# Mutational trials of a minibinder against a Bacillota acetyltransferase

Target, an acetyltransferase from Bacillota: MKIHPEAIIYGGFEIRSPWNIKLGRVVIGVGALLDGRNGIVMEDDVCLAQNVMIFTEQHDLNDEFFRCNDKGGMVNIKDHAWISSRSTILPRVTVGSGAVLACGAIATKDLEPYGVYAGIPAKKVSDRNNNLKYSLGKNNSF

Starting minibinder: MLEVLKSEPRRLRGGTLRVNALILLSLNPDDDVSDVRTGAVPTDMLMKLLEYLERAAGRPVDRIRYDSVPVYDEDGDVIGILAPPIVDFPYKRN

Backbone model:
Amino acid sequence: MKIHPEAIIYGGFEIRSPWNIKLGRVVIGVGALLDGRNGIVMEDDVCLAQNVMIFTEQHDLNDEFFRCNDKGGMVNIKDHAWISSRSTILPRVTVGSGAVLACGAIATKDLEPYGVYAGIPAKKVSDRNNNLKYSLGKNNSF
Amino acid sequence: MLEVLKSEPRRLRGGTLRVNALILLSLNPDDDVSDVRTGAVPTDMLMKLLEYLERAAGRPVDRIRYDSVPVYDEDGDVIGILAPPIVDFPYKRN
Repeated sequence: MKIHPEAIIYGGFEIRSPWNIKLGRVVIGVGALLDGRNGIVMEDDVCLAQNVMIFTEQHDLNDEFFRCNDKGGMVNIKDHAWISSRSTILPRVTVGSGAVLACGAIATKDLEPYGVYAGIPAKKVSDRNNNLKYSLGKNNSF
Repeated sequence: MLEVLKSEPRRLRGGTLRVNALILLSLNPDDDVSDVRTGAVPTDMLMKLLEYLERAAGRPVDRIRYDSVPVYDEDGDVIGILAPPIVDFPYKRN
């Protein structure tokens, strides 16, 4: 696992394959589930609220031996994305810069930069301000 | 300053070795403890813990469930972190 020195990670987490995970200057709230088997990359200023789940592995529903085959894939979360409480990101999803995944939503496909997505499956419901000026991490607080 | 206070290995189906551990991470007086007071996990300590666990088991960490509590002295200063991780390793037949 590679972690930016200014990252803030709260406890109660579960991590799988930690050496496949790269975290920038992020904030990760309590109770995250990070399944890194096929890779997780988070850029700077990504915020995960509490109880967020990220999956990068998936069984092949058509496999007679319940193998994963090629059904998993990396999750990539671009800068300033905001992943809200109890939301889920499925394998192969890229979350665009500044995108928002609302509370309880499930991202099954890529999120456009600065898009606000809600529901199950998550659909775009509005746009976010694309002139974001904040930086996260412990050295950027008062 | 990592000390293993307790370790309870268990073999699971499918070849996974699960270890329920209790670990004390003692802090030096000069360490930055702001993370611990806010409920954050010191990231350098987490990385050292993962490296220690892999070295001790002779195999990669497959999964870790982590939580911790701060340990305080009588003046209310943080002097350590008590962590009960649950760690999975690939099973080794010997």

All structures and binding outcomes were predicted from modelled target–binder complexes, not measured.

## Trial 1

The binder received valine 41 to alanine, arginine 63 to tryptophan and tyrosine 66 to phenylalanine. Val41 had made a backbone hydrogen bond with target Ile9, Arg63 a salt bridge with target Glu14, and Tyr66 backbone bonds with target Gly12 and Phe13. Together, the mutations were predicted to impair binding severely, so the starting design remained the incumbent. The backbone bonds survived, but Trp63 replaced the salt bridge with a hydrogen bond, possibly a costly exchange.

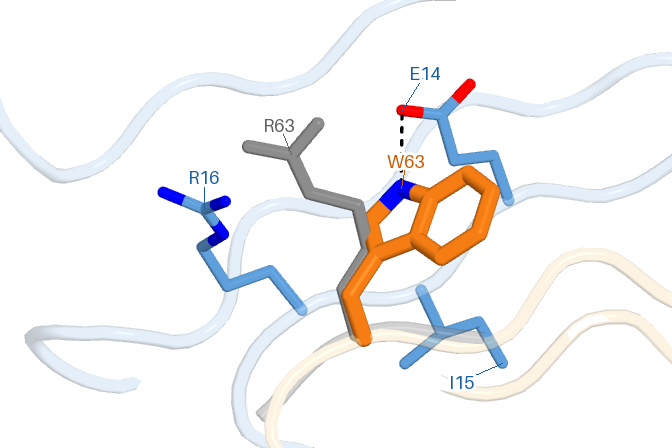
Arginine 63 to tryptophan beside target Glu14, Ile15 and Arg16, with the old side chain gray, the new orange and target residues blue. Only one of the repeated predictions is pictured each time, with dashes for its possible hydrogen bonds; only those that persist from model to model count as bonds in the text.

## Trial 2

Methionine 47 to phenylalanine and glutamate 51 to valine, both in helix 2, accompanied tyrosine 66 to phenylalanine. Met47 had packed against target Met1, Ile3 and Trp19, which Glu51 only grazed. The set was neutral for predicted binding and was not retained. Phe47 kept only the Trp19 contact, and Val51 added another, perhaps compensating. Phe66 still lay against target Phe13, suggesting the hydroxyl was dispensable.

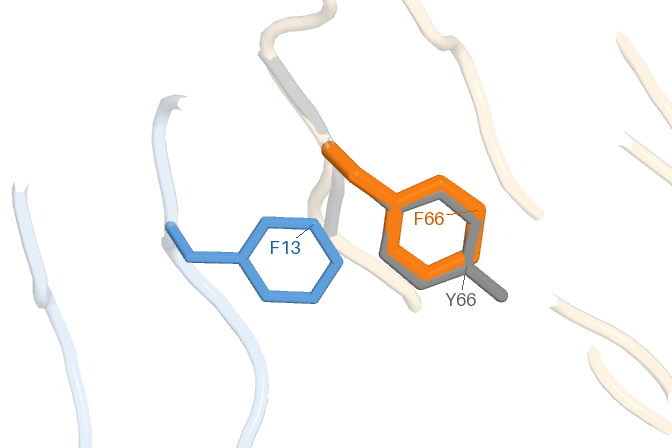
Tyrosine 66 to phenylalanine beside target Phe13.

## Trial 3

The mutations were threonine 38 to tyrosine, valine 61 to methionine and aspartate 67 to leucine. Thr38 had brushed target Tyr10, Val61 had contacted target Pro18, and Asp67 had hydrogen-bonded to the target Gly12 backbone. Predicted affinity decreased relative to the incumbent. Tyr38 and Met61 kept similar contacts, but nonpolar Leu67 lost the hydrogen bond, a plausible cause.

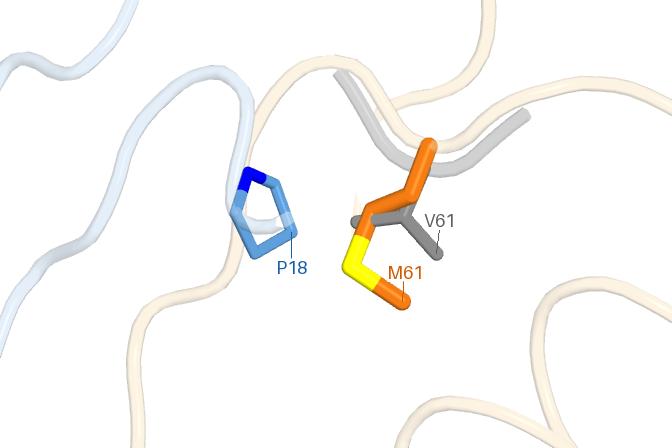
Valine 61 to methionine beside target Pro18.

## Trial 4

This trial combined glycine 39 to phenylalanine, threonine 43 to leucine and isoleucine 64 to leucine. Gly39 had skirted target Tyr10 and Gly11, Thr43 had packed against target Ile3, and Ile64 had paired backbones with target Ile15. In this binder, the mutations greatly impaired predicted binding. The complex could not be modelled reliably; added bulk at 39 or 43 may have prevented close approach.

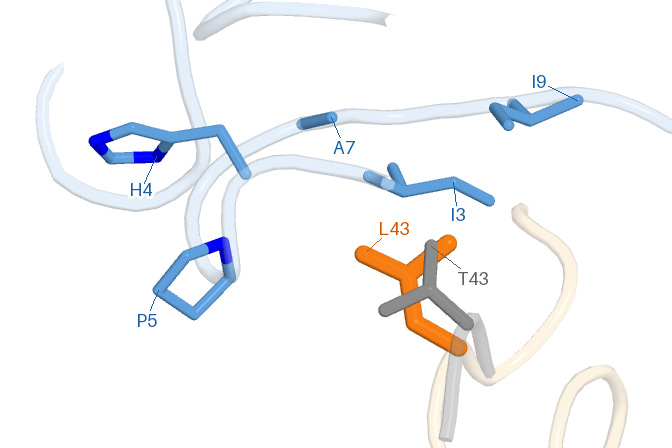
Threonine 43 to leucine beside target Ile3, Pro5, Ala7 and Ile9.

## Trial 5

The binder received aspartate 35 to asparagine, leucine 50 to arginine and glutamate 51 to leucine. Asp35 had formed a salt bridge with target Lys138, Leu50 had contacted target Pro18 and Trp19, and Glu51 had grazed Trp19. The combination amounted to a predicted downgrade. The salt bridge and both Trp19 contacts disappeared. Charged Arg50 probably suited this hydrophobic patch poorly.

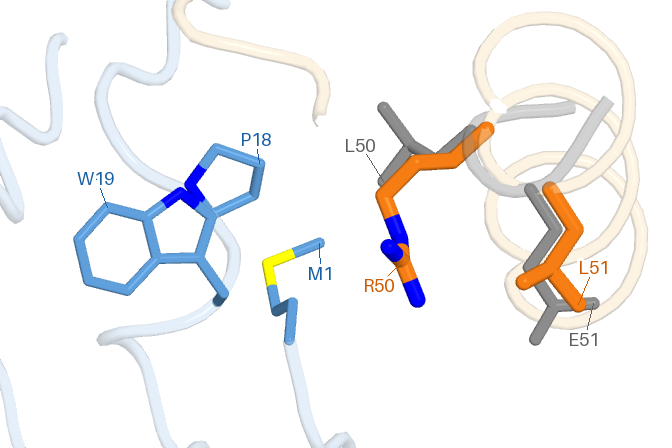
Leucine 50 to arginine and glutamate 51 to leucine near target Met1, Pro18 and Trp19.

## Trial 6

Valine 41 to leucine and leucine 46 to tyrosine accompanied aspartate 67 to leucine. The original residues had engaged target Ile9, Phe13 and Gly12, respectively. Against the incumbent, computed affinity fell sharply. No dependable binding arrangement emerged. Leu67 had permitted one in trial 3, pointing tentatively to crowding at 41 or 46.

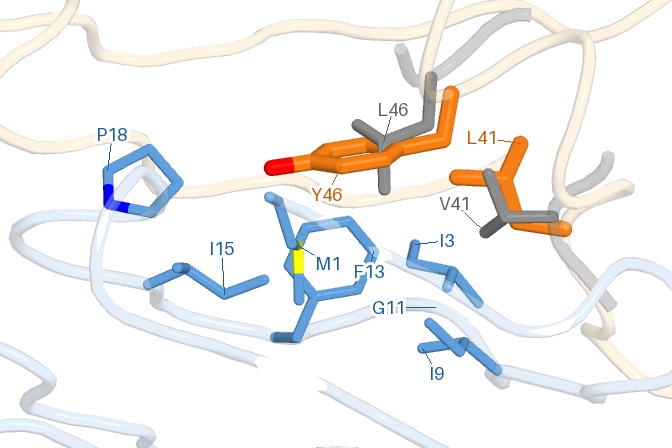
Leucine 46 to tyrosine and valine 41 to leucine near target Ile3, Ile9, Phe13 and Ile15.

## Trial 7

The mutations were alanine 40 to methionine, isoleucine 64 to lysine and aspartate 67 to glutamate. Ala40 had rested on target Tyr10, while Ile64 and Asp67 had bonded to the target backbone. Their introduction was predicted to impair binding severely. The binder's placement became uncertain, possibly through excess bulk at 40 or charge at 64.

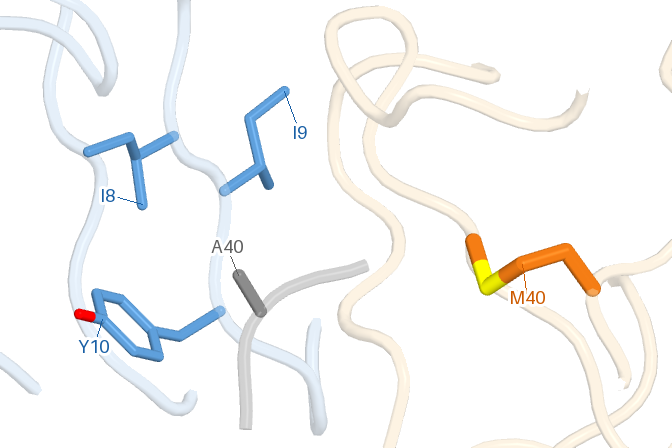
Alanine 40 to methionine near target Ile8, Ile9 and Tyr10, with the variant superimposed on the earlier pose.

## Trial 8

Aspartate 62 to valine was tested alone, in strand 3. Asp62 had made a salt bridge with target Arg16 and a backbone hydrogen bond with target Ser17. The mutation was a predicted upgrade and gave a new incumbent. Val62 kept the backbone bond and packed against target Trp19. Hydrophobic contact, perhaps aided by valine's preference for strands, apparently outweighed losing the salt bridge and some neighbouring packing.

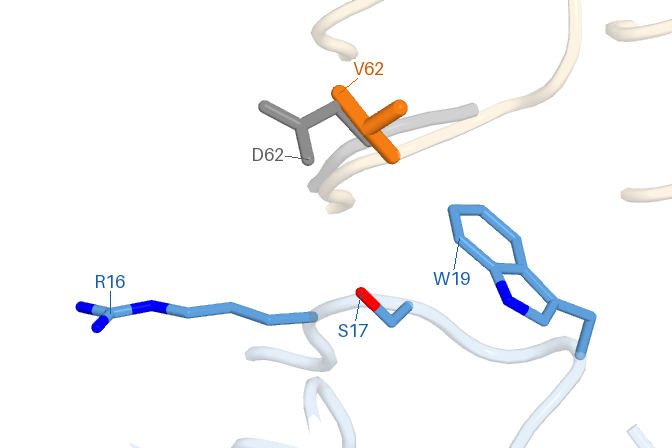
Aspartate 62 to valine beside target Arg16, Ser17 and Trp19.

## Trial 9

This trial combined asparagine 28 to glutamate, leucine 46 to methionine and tyrosine 66 to valine. Asn28 had no persistent target contact; Leu46 and Tyr66 had both packed against target Phe13. Predicted affinity dropped below the incumbent's. Met46 additionally reached target Ile3, but binder Asp67 lost its hold on target Gly12, possibly because the adjacent ring was gone.

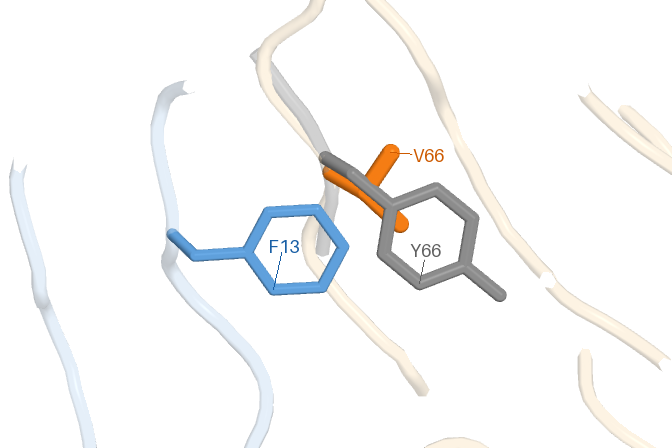
Tyrosine 66 to valine beside target Phe13.

## Trial 10

The binder received aspartate 30 to asparagine, threonine 38 to asparagine and threonine 43 to alanine. Asp30 had no lasting target contact, Thr38 had brushed target Tyr10, and Thr43 had contacted target Ile3, Ala7 and Ile9. Together they improved predicted binding, and the variant became the incumbent. Ala43 packed against target Ile3 and Pro5, and binder Leu46 also reached Ile3. A smaller residue may have let helix 2 settle, although no mutation was isolated.

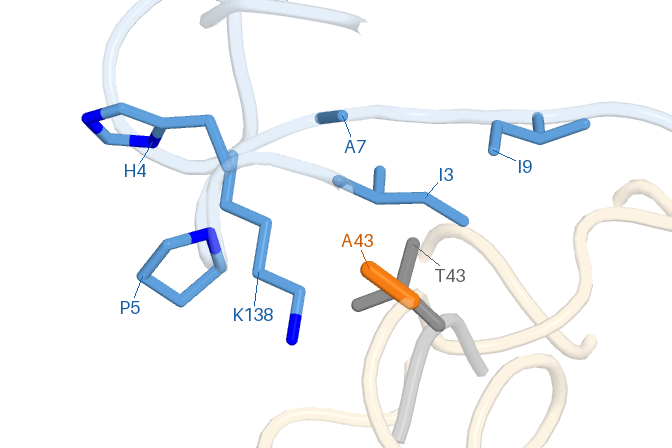
Threonine 43 to alanine beside target Ile3, Pro5, Ala7 and Ile9.

## Trial 11

Alanine 40 to valine altered a loop residue resting on target Tyr10. It represented a downgrade in modelled binding. Val40 additionally contacted target Ile8, but the binder lost packing between its Ala35 precursor, Asp35, and Ile8, and between Ala43 and target Pro5. The branched side chain may have shifted the fit.

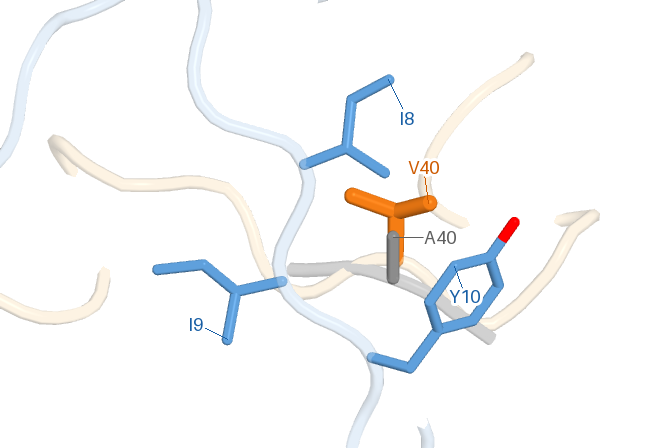
Alanine 40 to valine beside target Ile8, Ile9 and Tyr10.

## Trial 12

Proline 60 to leucine changed a loop residue that had only grazed target Trp19. Relative to the incumbent, predicted affinity decreased steeply. Leu60 packed against Trp19, while contacts with target Lys2 and Gly12 lapsed. These changes hardly explained so large a drop; proline's rigidity may have organized the loop before strand 3.

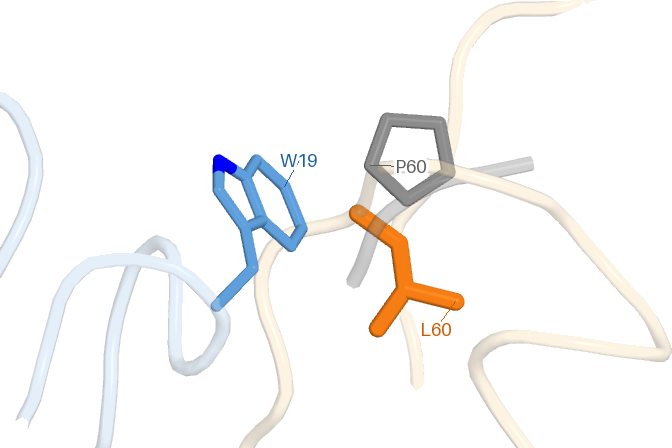
Proline 60 to leucine beside target Trp19, with the earlier binder superimposed on the new pose.

## Trial 13

Tyrosine 66 to tryptophan enlarged the ring lying against target Phe13. In this binder, it was predicted to impair binding greatly. Trp66 retained the packing and backbone bonds, so the contacts offered little explanation. The indole may have been too large.

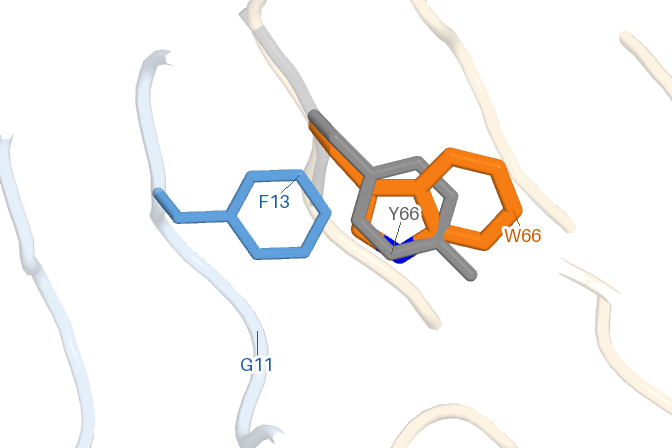
Tyrosine 66 to tryptophan beside target Gly11 and Phe13.

## Trial 14

The mutations were aspartate 35 to alanine, methionine 47 to leucine and aspartate 67 to asparagine. In the incumbent, Asp35 had contacted target Ile8, Met47 target Lys2 and Ile3, and Asp67 the target Gly12 backbone. The set was a predicted upgrade and became the incumbent. Ala35 made no lasting contact, Leu47 packed against target Met1 and Ile3, and Asn67 preserved the hydrogen bond. Better aliphatic fit or removal of two negative charges could have contributed.

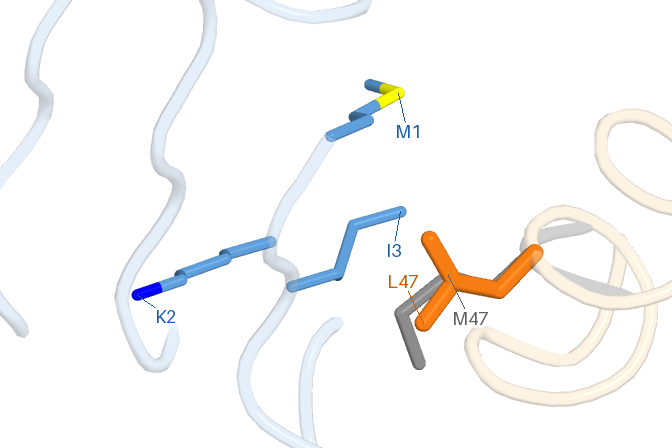
Methionine 47 to leucine beside target Met1, Lys2 and Ile3.

## Trial 15

This trial combined glutamate 3 to arginine, alanine 40 to glycine and alanine 43 to serine. Glu3 had no persistent target contact, Ala40 had rested on target Tyr10, and Ala43 on target Ile3 and Pro5. Computed affinity declined from the incumbent's. Ser43 hydrogen-bonded to the backbone of target His4 and Pro5, but Gly40 only skimmed Tyr10. Lost methyl packing or added loop flexibility may have outweighed those bonds.

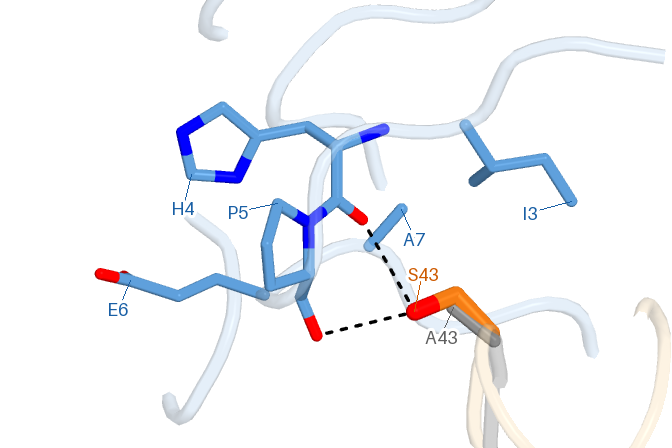
Alanine 43 to serine beside target Ile3, His4 and Pro5.

## Trial 16

Tyrosine 66 to valine was tested alone. Tyr66 had packed against target Gly11 and Phe13. Its replacement impaired predicted binding. Val66 kept the backbone bonds and the Phe13 contact but no longer reached Gly11, and binder Asn67 lost packing against target Gly12. Valine seemed too small to cover this surface.

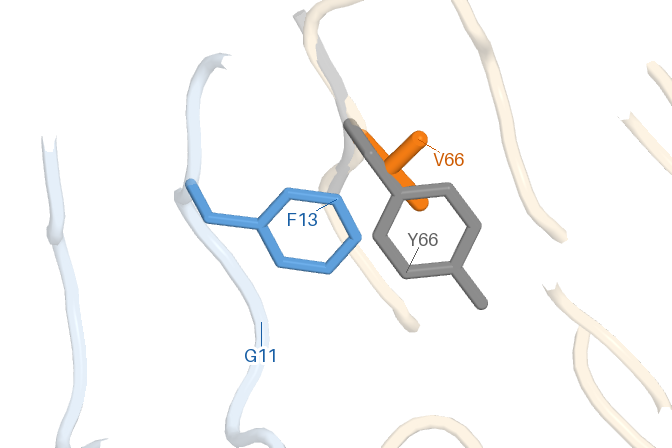
Tyrosine 66 to valine beside target Gly11 and Phe13.

## Trial 17

The binder received leucine 47 to tyrosine, isoleucine 64 to methionine and tyrosine 66 to phenylalanine. Leu47 had contacted target Met1 and Ile3, Ile64 the target Ile15 backbone, and Tyr66 target Gly11 and Phe13. The combination was a predicted downgrade. Met64 gained packing against Ile15, but Tyr47 only brushed Met1 and Phe66 lost Gly11. The reduced packing was a likely cause.

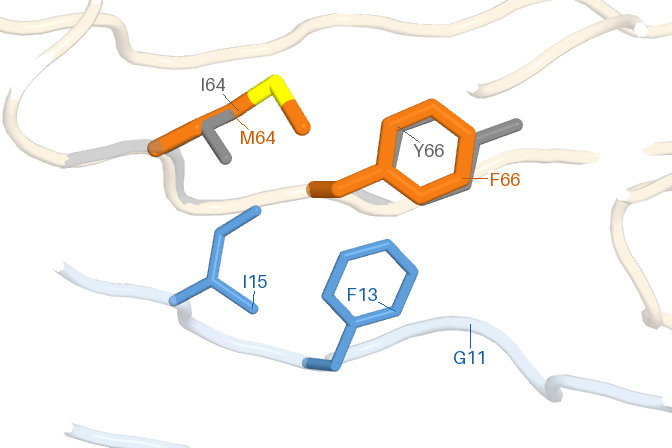
Tyrosine 66 to phenylalanine and isoleucine 64 to methionine near target Gly11, Phe13 and Ile15.

## Final design and target preferences

The best design carried the mutations of trials 8, 10 and 14, and was predicted to bind far better than the start, with a confidently modelled interface.

Final sequence: MLEVLKSEPRRLRGGTLRVNALILLSLNPNDDVSAVRNGAVPADMLLKLLEYLERAAGRPVVRIRYNSVPVYDEDGDVIGILAPPIVDFPYKRN

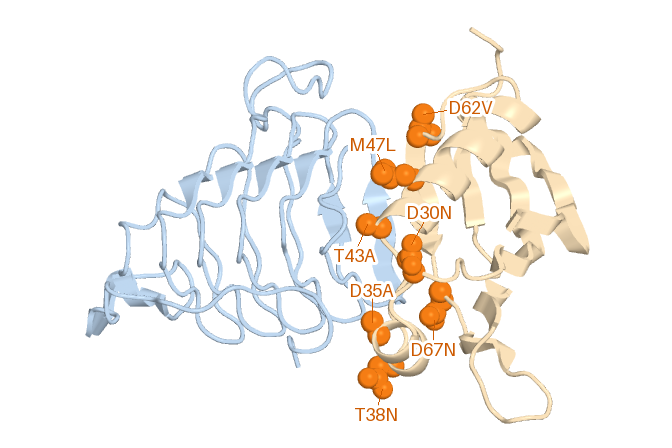
The final complex, with the target pale blue, the binder pale orange and side chains differing from the start as orange spheres.

The predictions favored backbone pairing of binder positions 62, 64 and 66 along target Gly12 to Ser17, supported by backbone bonds from Gly39 and Val41 to target Gly11 and Ile9. Along the strand, they favored valine at 62 against target Trp19, arginine at 63 opposite target Glu14, tyrosine at 66 over target Phe13, and a short polar residue at 67 bonding to target Gly12. Elsewhere, the best design placed alanines at 40 and 43 and leucines at 46, 47 and 50, covering target Tyr10, Pro5, Ile3, Phe13 and Met1.

The clearest changes to avoid, each tested alone, were valine at 40, leucine in place of Pro60, and tryptophan or valine at 66. Combined mutations also argued, less firmly, against bulk at 39, 41 and 43 and charge at 50 and 64. Additional contacts did not by themselves improve predicted binding.